# Fitting a nanobody to a patch of rings on a DVU3141 family protein

How does a binder grip a surface made largely of phenylalanine, proline, valine and methionine? Such side chains offer no hydrogen-bonding groups worth much, so recognition depends on shape, while the polar residues scattered among them need either a partner or access to water. That is the problem posed by this site on a DVU3141 family protein from Desulfovibrionaceae.

The target sequence, possibly one domain of the protein: MLFNDQVAALPEGSTQYFAESPFGPATIEAGALYLSGLGNECRSARVTQGTMSHRFALCKDEKGAWRFIPSVFESVSR

The starting nanobody: DVQLVESGGGLVQPGGSLRLSCAASESSISGYVMAWYRQGPGEQRELVAVISYDGSTGYADSVKGRFTISRDNAKNMVYLLMSNLRPEDTAVYYCNRLVGGPWGQGTQVTVSS

This is the structural model for those sequences.
Amino acid sequence: MLFNDQVAALPEGSTQYFAESPFGPATIEAGALYLSGLGNECRSARVTQGTMSHRFALCKDEKGAWRFIPSVFESVSR
Amino acid sequence: DVQLVESGGGLVQPGGSLRLSCAASESSISGYVMAWYRQGPGEQRELVAVISYDGSTGYADSVKGRFTISRDNAKNMVYLLMSNLRPEDTAVYYCNRLVGGPWGQGTQVTVSS
């Protein structure tokens, strides 16, 4: 998904507004790259619109595609 | 823009179950990350459960193992099945996209003996 690739490519600590996203219009702050407990490459991020803000993560699947991880503050996907 | 209406709340005893429904209209929820929030008396609204467009789910620690979020894109619906309810689950429950969109009226869940 183009959105996921764009967020994964952002510099750590940077922000970008997305007019279209899986959240609607929103601002994304890119966080750290890390490895999940299963060894998957992941990117932490924060989504904000107005006063609402939540953390999420994107992780690469076995095909190398970035997937949204919908854990509230943690992700466990198998 | 999408409009969301919550229902299914009520009064239930501790240990009981409820199924909340969220009916969406004006726009499809397909392709969006959807969520349930709740706001207890004197508290800030908190994220409870989230479901991605591919069906992957996440939960707040306080509800893991007791709550199940699901969606039916064909019916434009999101659900929250709440089991083993506790008094601390008492709140108004809201459905929304993870971020954005206007808030609905919510549905009151009261867990009391």

Nothing here was measured: all structures and outcomes come from structure prediction. Numbering is sequential along each chain, not an antibody scheme. Every edit is in the nanobody, and each candidate is built on, and compared with, the best design so far.

## 1. p.Thr57Val

With p.Thr57Val in CDR2, the modelled interaction is essentially unchanged, and the edit is not kept. Threonine and valine are similar in shape, and both only graze target Pro70. A salt bridge appears between binder Asp54 and target Arg67, without a net gain.

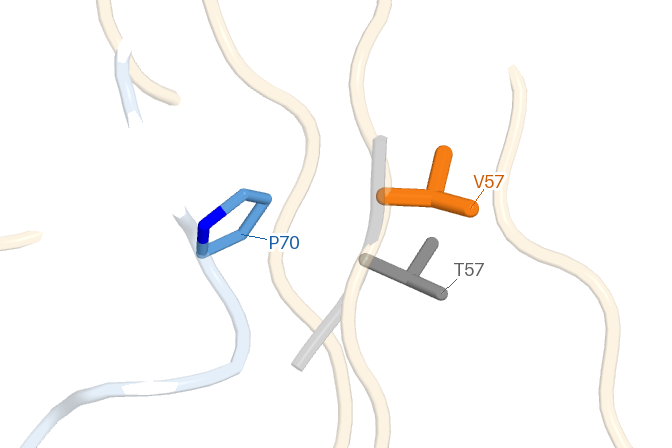
p.Thr57Val beside target Pro70, with the old side chain in gray, the new one in orange and the target in blue. Throughout, dashed lines are the polar contacts of just the one model drawn; some don't hold up in repeat predictions, and the text doesn't count them.

## 2. p.Val33Lys

The CDR1 edit p.Val33Lys is computed to be strongly unfavorable. Val33 rests against target Phe23 and Phe68 and makes a backbone-to-backbone hydrogen bond with target Pro22. With lysine, the model finds no reliable docking arrangement. A long, charged side chain probably fits poorly between those rings.

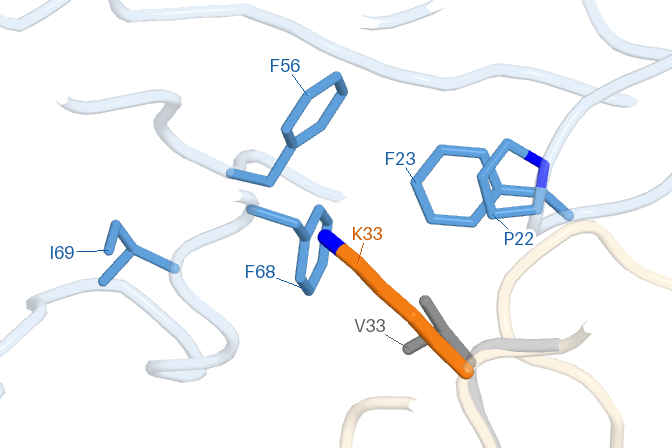
p.Val33Lys overlaid on the earlier pose, with target Pro22, Phe23, Phe56 and Phe68.

## 3. p.Tyr59Asn and p.Arg97Ala

Combining p.Tyr59Asn in CDR2 with p.Arg97Ala in CDR3 makes the nanobody far less likely to bind, by the model. Tyr59 only brushes target Val72, and Arg97 target Phe23 and Gly24, yet the variant has no dependable pose. Such light contacts do not explain the loss.

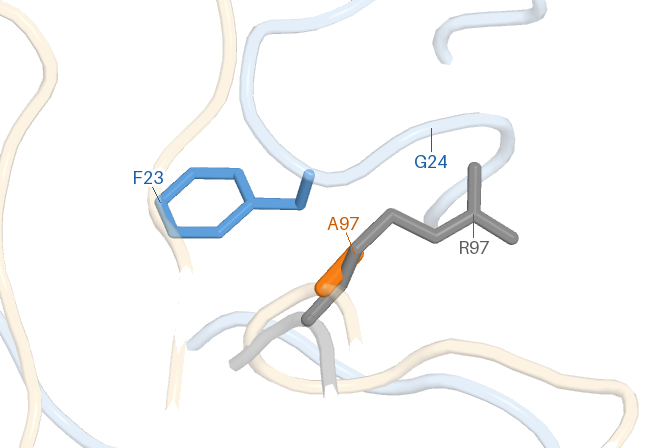
p.Arg97Ala near target Phe23 and Gly24.

## 4. p.Ser52Asn and p.Tyr53Phe

With p.Ser52Asn and p.Tyr53Phe in CDR2, the modelled interaction gets much weaker. Ser52 lies against target Phe68, and Tyr53 against target Met1 and Pro22. The edits add an amide and remove the tyrosine hydroxyl; either could be why the placement becomes uncertain.

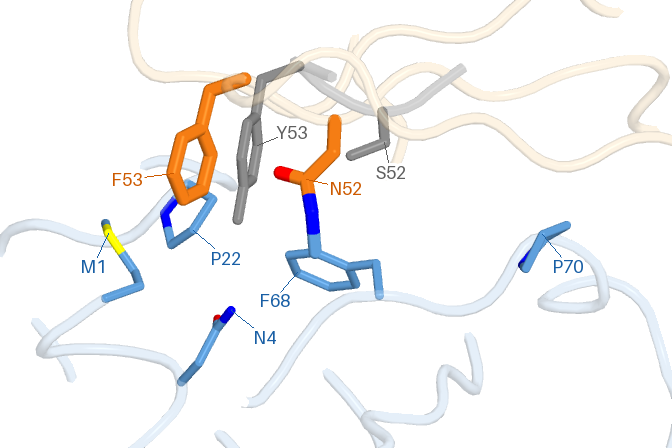
p.Ser52Asn and p.Tyr53Phe with target Met1, Asn4, Pro22, Phe68 and Pro70.

## 5. p.Tyr32Asp

By the model, p.Tyr32Asp in CDR1 leaves the design much less likely to bind. Tyr32 covers target Pro22 and Phe23, and aromatic rings make good partners for proline. The aspartate variant does not dock convincingly, plausibly because a small carboxylate cannot replace that broad face.

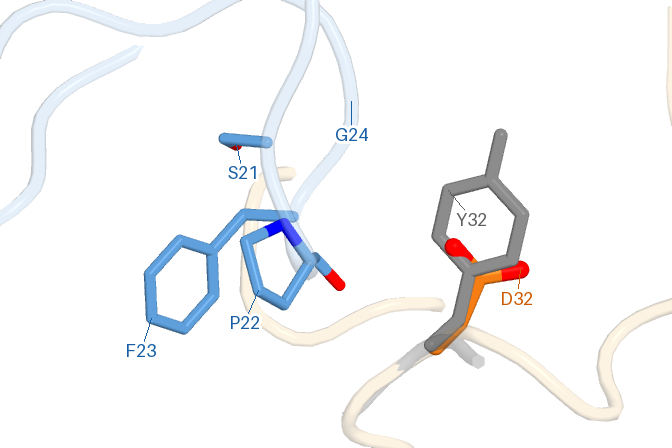
p.Tyr32Asp overlaid on the earlier pose, with target Ser21 through Gly24.

## 6. p.Tyr32Phe and p.Val33Thr

The CDR1 pair p.Tyr32Phe and p.Val33Thr is computed to be highly unfavorable. Both original residues meet target Pro22 and Phe23, and although their shapes are nearly preserved, no trustworthy pose remains. The lost hydroxyl at 32 may matter, or the new one at 33 may sit badly against nonpolar rings.

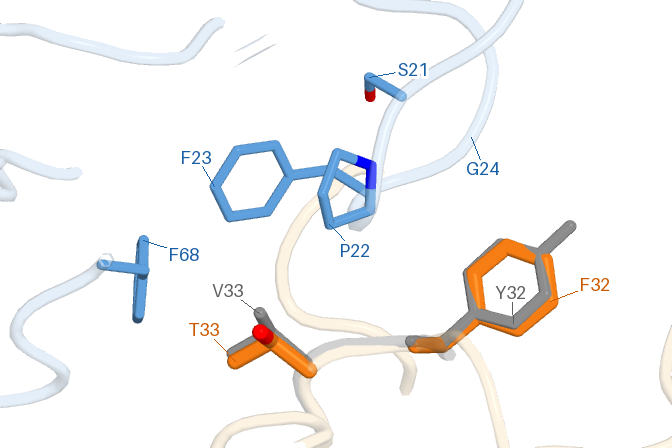
p.Tyr32Phe and p.Val33Thr overlaid on the earlier pose, with target Ser21 through Gly24 and Phe68.

## 7. p.Tyr53Phe and p.Leu98Arg

Pairing p.Tyr53Phe in CDR2 with p.Leu98Arg in CDR3 makes the modelled interaction far weaker. Leu98 nestles against target Phe23 and His54, where burying a charge could be costly. But Tyr53, on target Met1 and Pro22, changes too, so neither edit can be singled out for the unsettled docking.

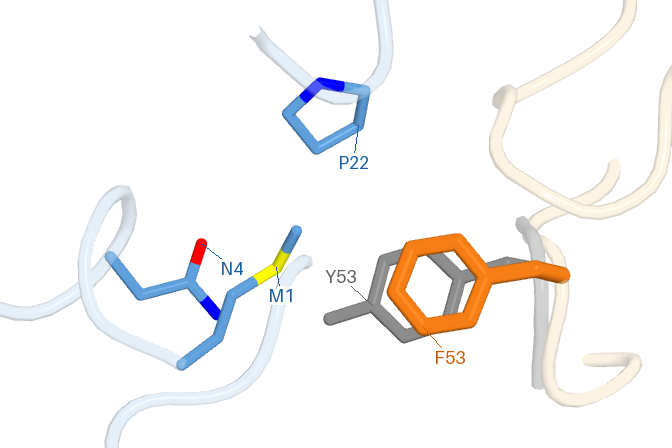
p.Tyr53Phe overlaid on the earlier pose, with target Met1, Asn4 and Pro22.

## 8. p.Gly58Lys

In CDR2, p.Gly58Lys is computed to be very unfavorable. Gly58 skims the target loop at Pro70, Ser71 and Val72, and with lysine the model cannot place the nanobody reliably. The side chain may be too long for the gap, or its positive charge unsuitable.

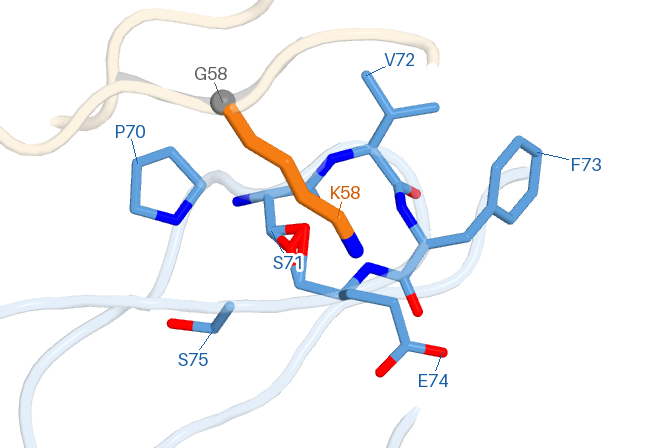
p.Gly58Lys overlaid on the earlier pose, with target Pro70 through Ser75.

## 9. p.Gly58Asp

With p.Gly58Asp at the same position, the modelled interaction gets stronger. Where glycine hardly reached the loop, aspartate settles against target Pro70 and Phe73. No salt bridge appears for it, so a short side chain may simply fill space that lysine overruns. This becomes the best design so far.

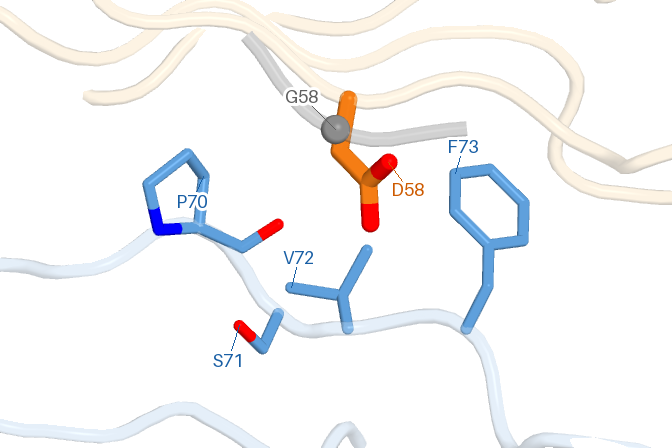
p.Gly58Asp against target Pro70, Ser71, Val72 and Phe73.

## 10. p.Asp54Phe and p.Arg97Asn

A candidate carrying p.Asp54Phe in CDR2 and p.Arg97Asn in CDR3 is far less likely to bind, by the model. Asp54 lies at the edge of target Arg67 and Phe68, while Arg97 grazes target Phe23 through Pro25. The variant's pose is unreliable. Losing the negative charge near Arg67 could contribute, though these slight contacts settle little.

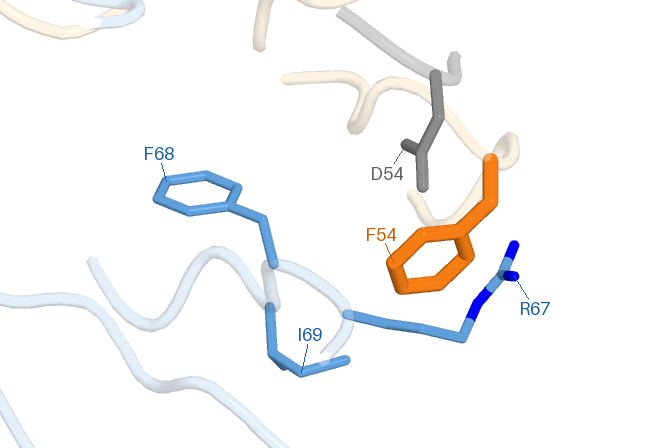
p.Asp54Phe near target Arg67, Phe68 and Ile69.

## 11. p.Tyr53Asn and p.Leu98Phe

Together, p.Tyr53Asn in CDR2 and p.Leu98Phe in CDR3 are computed to be strongly unfavorable. In the best design so far, Tyr53 spans target Met1, Pro22 and Phe68 and hydrogen-bonds to target Asn4, while Leu98 meets target Phe23 and His54. Shrinking one and enlarging the other leaves no credible pose, and either could be responsible.

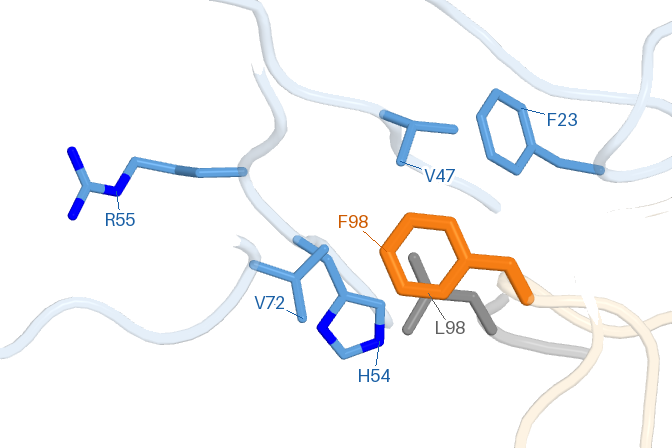
p.Leu98Phe with target Phe23, Val47, His54, Arg55 and Val72.

## 12. p.Leu98Phe and p.Val99Gly

The CDR3 pair p.Leu98Phe and p.Val99Gly makes the design more likely to bind, by the model. Phe98 keeps leucine's contacts with target Phe23 and His54 and extends to target Val47, Phe56 and Phe68. Gly99 largely gives up valine's packing on target Phe23, Val47, Gln49 and Met52.

Nearby, binder Arg97 closes onto target Phe23 and Gly24, binder Tyr37 gains packing on target His54, and binder Tyr32 leaves target Phe23. The ring seems to fill a hydrophobic hollow, perhaps with glycine making room, but the credit cannot be divided. Both edits carry forward.

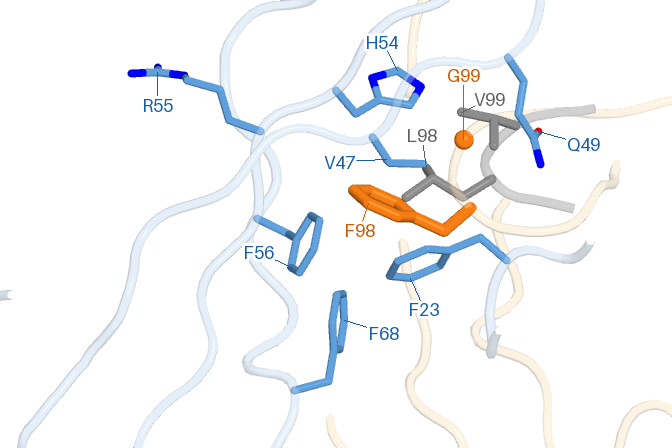
p.Leu98Phe and p.Val99Gly with target Phe23, Val47, Gln49, His54, Phe56 and Phe68.

## 13. p.Val33Ile and p.Tyr53Asn

The modelled interaction gets much weaker with p.Val33Ile in CDR1 and p.Tyr53Asn in CDR2. Ile33 retains valine's backbone hydrogen bond and ring contacts, adding packing on target Pro22. Asn53, however, holds no lasting contact, abandoning target Met1, Asn4, Pro22 and Phe68. That points to the missing tyrosine, without clearing isoleucine.

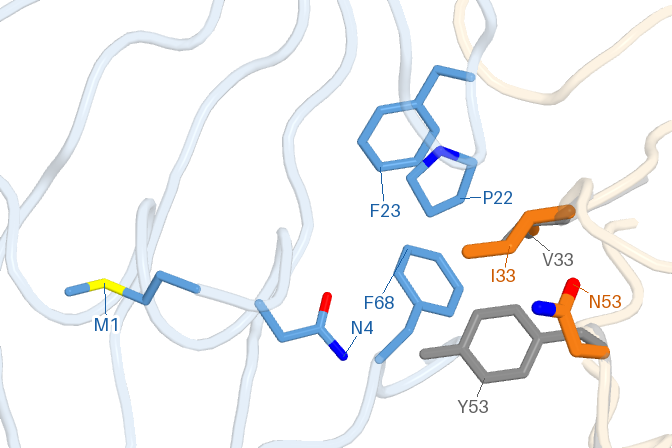
p.Val33Ile and p.Tyr53Asn with target Met1, Asn4, Pro22, Phe23 and Phe68.

## 14. p.Gly31Ser

The CDR1 edit p.Gly31Ser is computed to be about neutral and is not kept. Glycine brushes target Met1 and Pro22, serine only Pro22, and binder Leu47 slips off target Val72. Position 31 seems too peripheral for a small addition to matter.

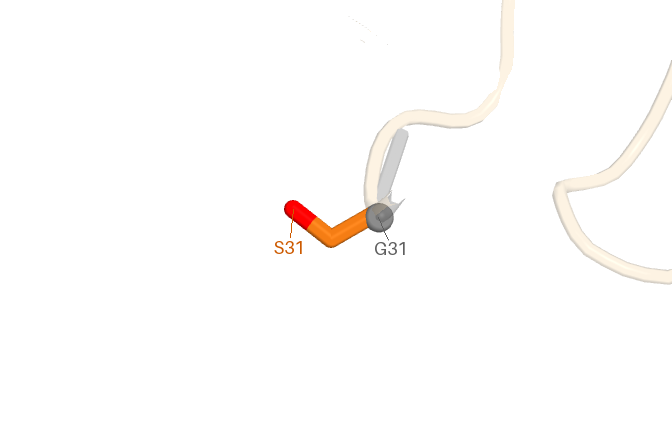
Close-up of p.Gly31Ser, with no target residue near enough to draw.

## 15. p.Tyr53Leu and p.Arg97Tyr

With p.Tyr53Leu in CDR2 and p.Arg97Tyr in CDR3, binding becomes far less likely, by the model. Leucine cannot reproduce tyrosine's hydrogen bond to target Asn4, and Arg97 now has real packing to lose on target Phe23 and Gly24. Either change might account for the lack of a well-defined pose.

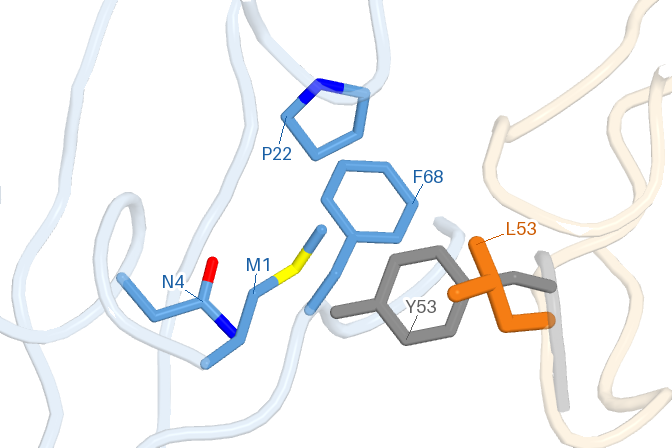
p.Tyr53Leu overlaid on the earlier pose, with target Met1, Asn4, Pro22 and Phe68.

## 16. p.Ser52Asp and p.Ser56Glu

The CDR2 pair p.Ser52Asp and p.Ser56Glu is computed to be favorable, and both edits are kept. Like the serines before them, Asp52 lies against target Phe68 and Glu56 against target Pro70. Binder Leu47 loses its packing on target Val72, and binder Asp58 on target Pro70. These contacts do not explain the gain. Extra negative charge near target Arg67 might, although neither new residue forms a salt bridge.

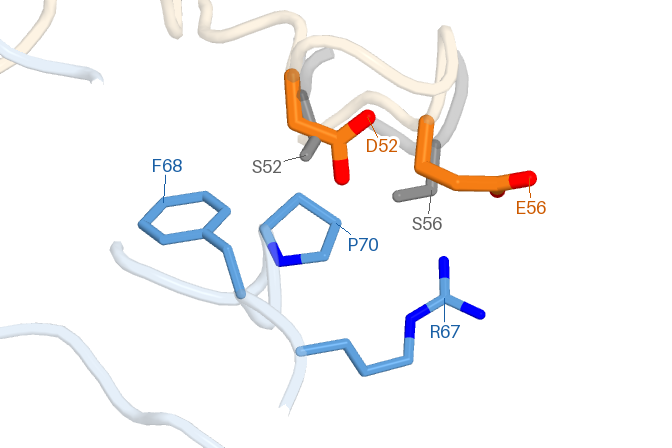
p.Ser52Asp and p.Ser56Glu with target Arg67, Phe68 and Pro70.

## What this target wants from a binder

The best design overall is candidate 16, carrying p.Ser52Asp, p.Ser56Glu, p.Gly58Asp, p.Leu98Phe and p.Val99Gly. Its interface is predicted with confidence, and by the model it is far more likely to bind than the start.

Its sequence: DVQLVESGGGLVQPGGSLRLSCAASESSISGYVMAWYRQGPGEQRELVAVIDYDGETDYADSVKGRFTISRDNAKNMVYLLMSNLRPEDTAVYYCNRFGGGPWGQGTQVTVSS

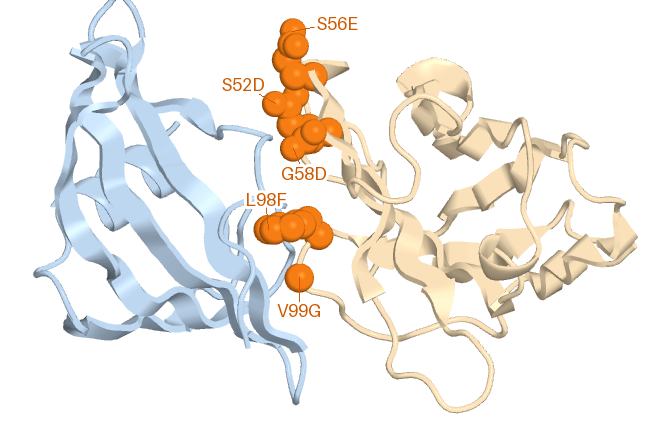
The final complex, with the target pale blue, the binder pale orange and the side chains that differ from the start as orange spheres.

At the center, the predictions favor nonpolar side chains. Binder Phe98, paired with Gly99, sits among the target's rings, and binder Val33 meets target Phe23 and Phe68 while its backbone bonds to target Pro22. Binder Tyr32 covers that proline, and binder Tyr53 combines ring packing with a hydrogen bond to target Asn4. Every candidate that replaces Tyr53 or Arg97 fares much worse in the model, though always alongside another edit.

Along CDR2, the predictions favor acidic residues: Asp52 with Glu56, Asp58 against the target's Ser71 and Phe73, and Asp54 in a salt bridge with target Arg67.

Other contacts go untested by edits. Framework Tyr37 hydrogen-bonds to target His54, framework Arg45 and Trp103 cover target Met52, and the backbone of binder Gly100 and Gly101 bonds to target Gln49.

The clearest things to avoid, by the model, are lysine at binder positions 33 and 58 and aspartate at 32. Even conservative swaps at 32 and 33 are poorly tolerated together, whereas the small changes tried at 31 and 57 make little predicted difference.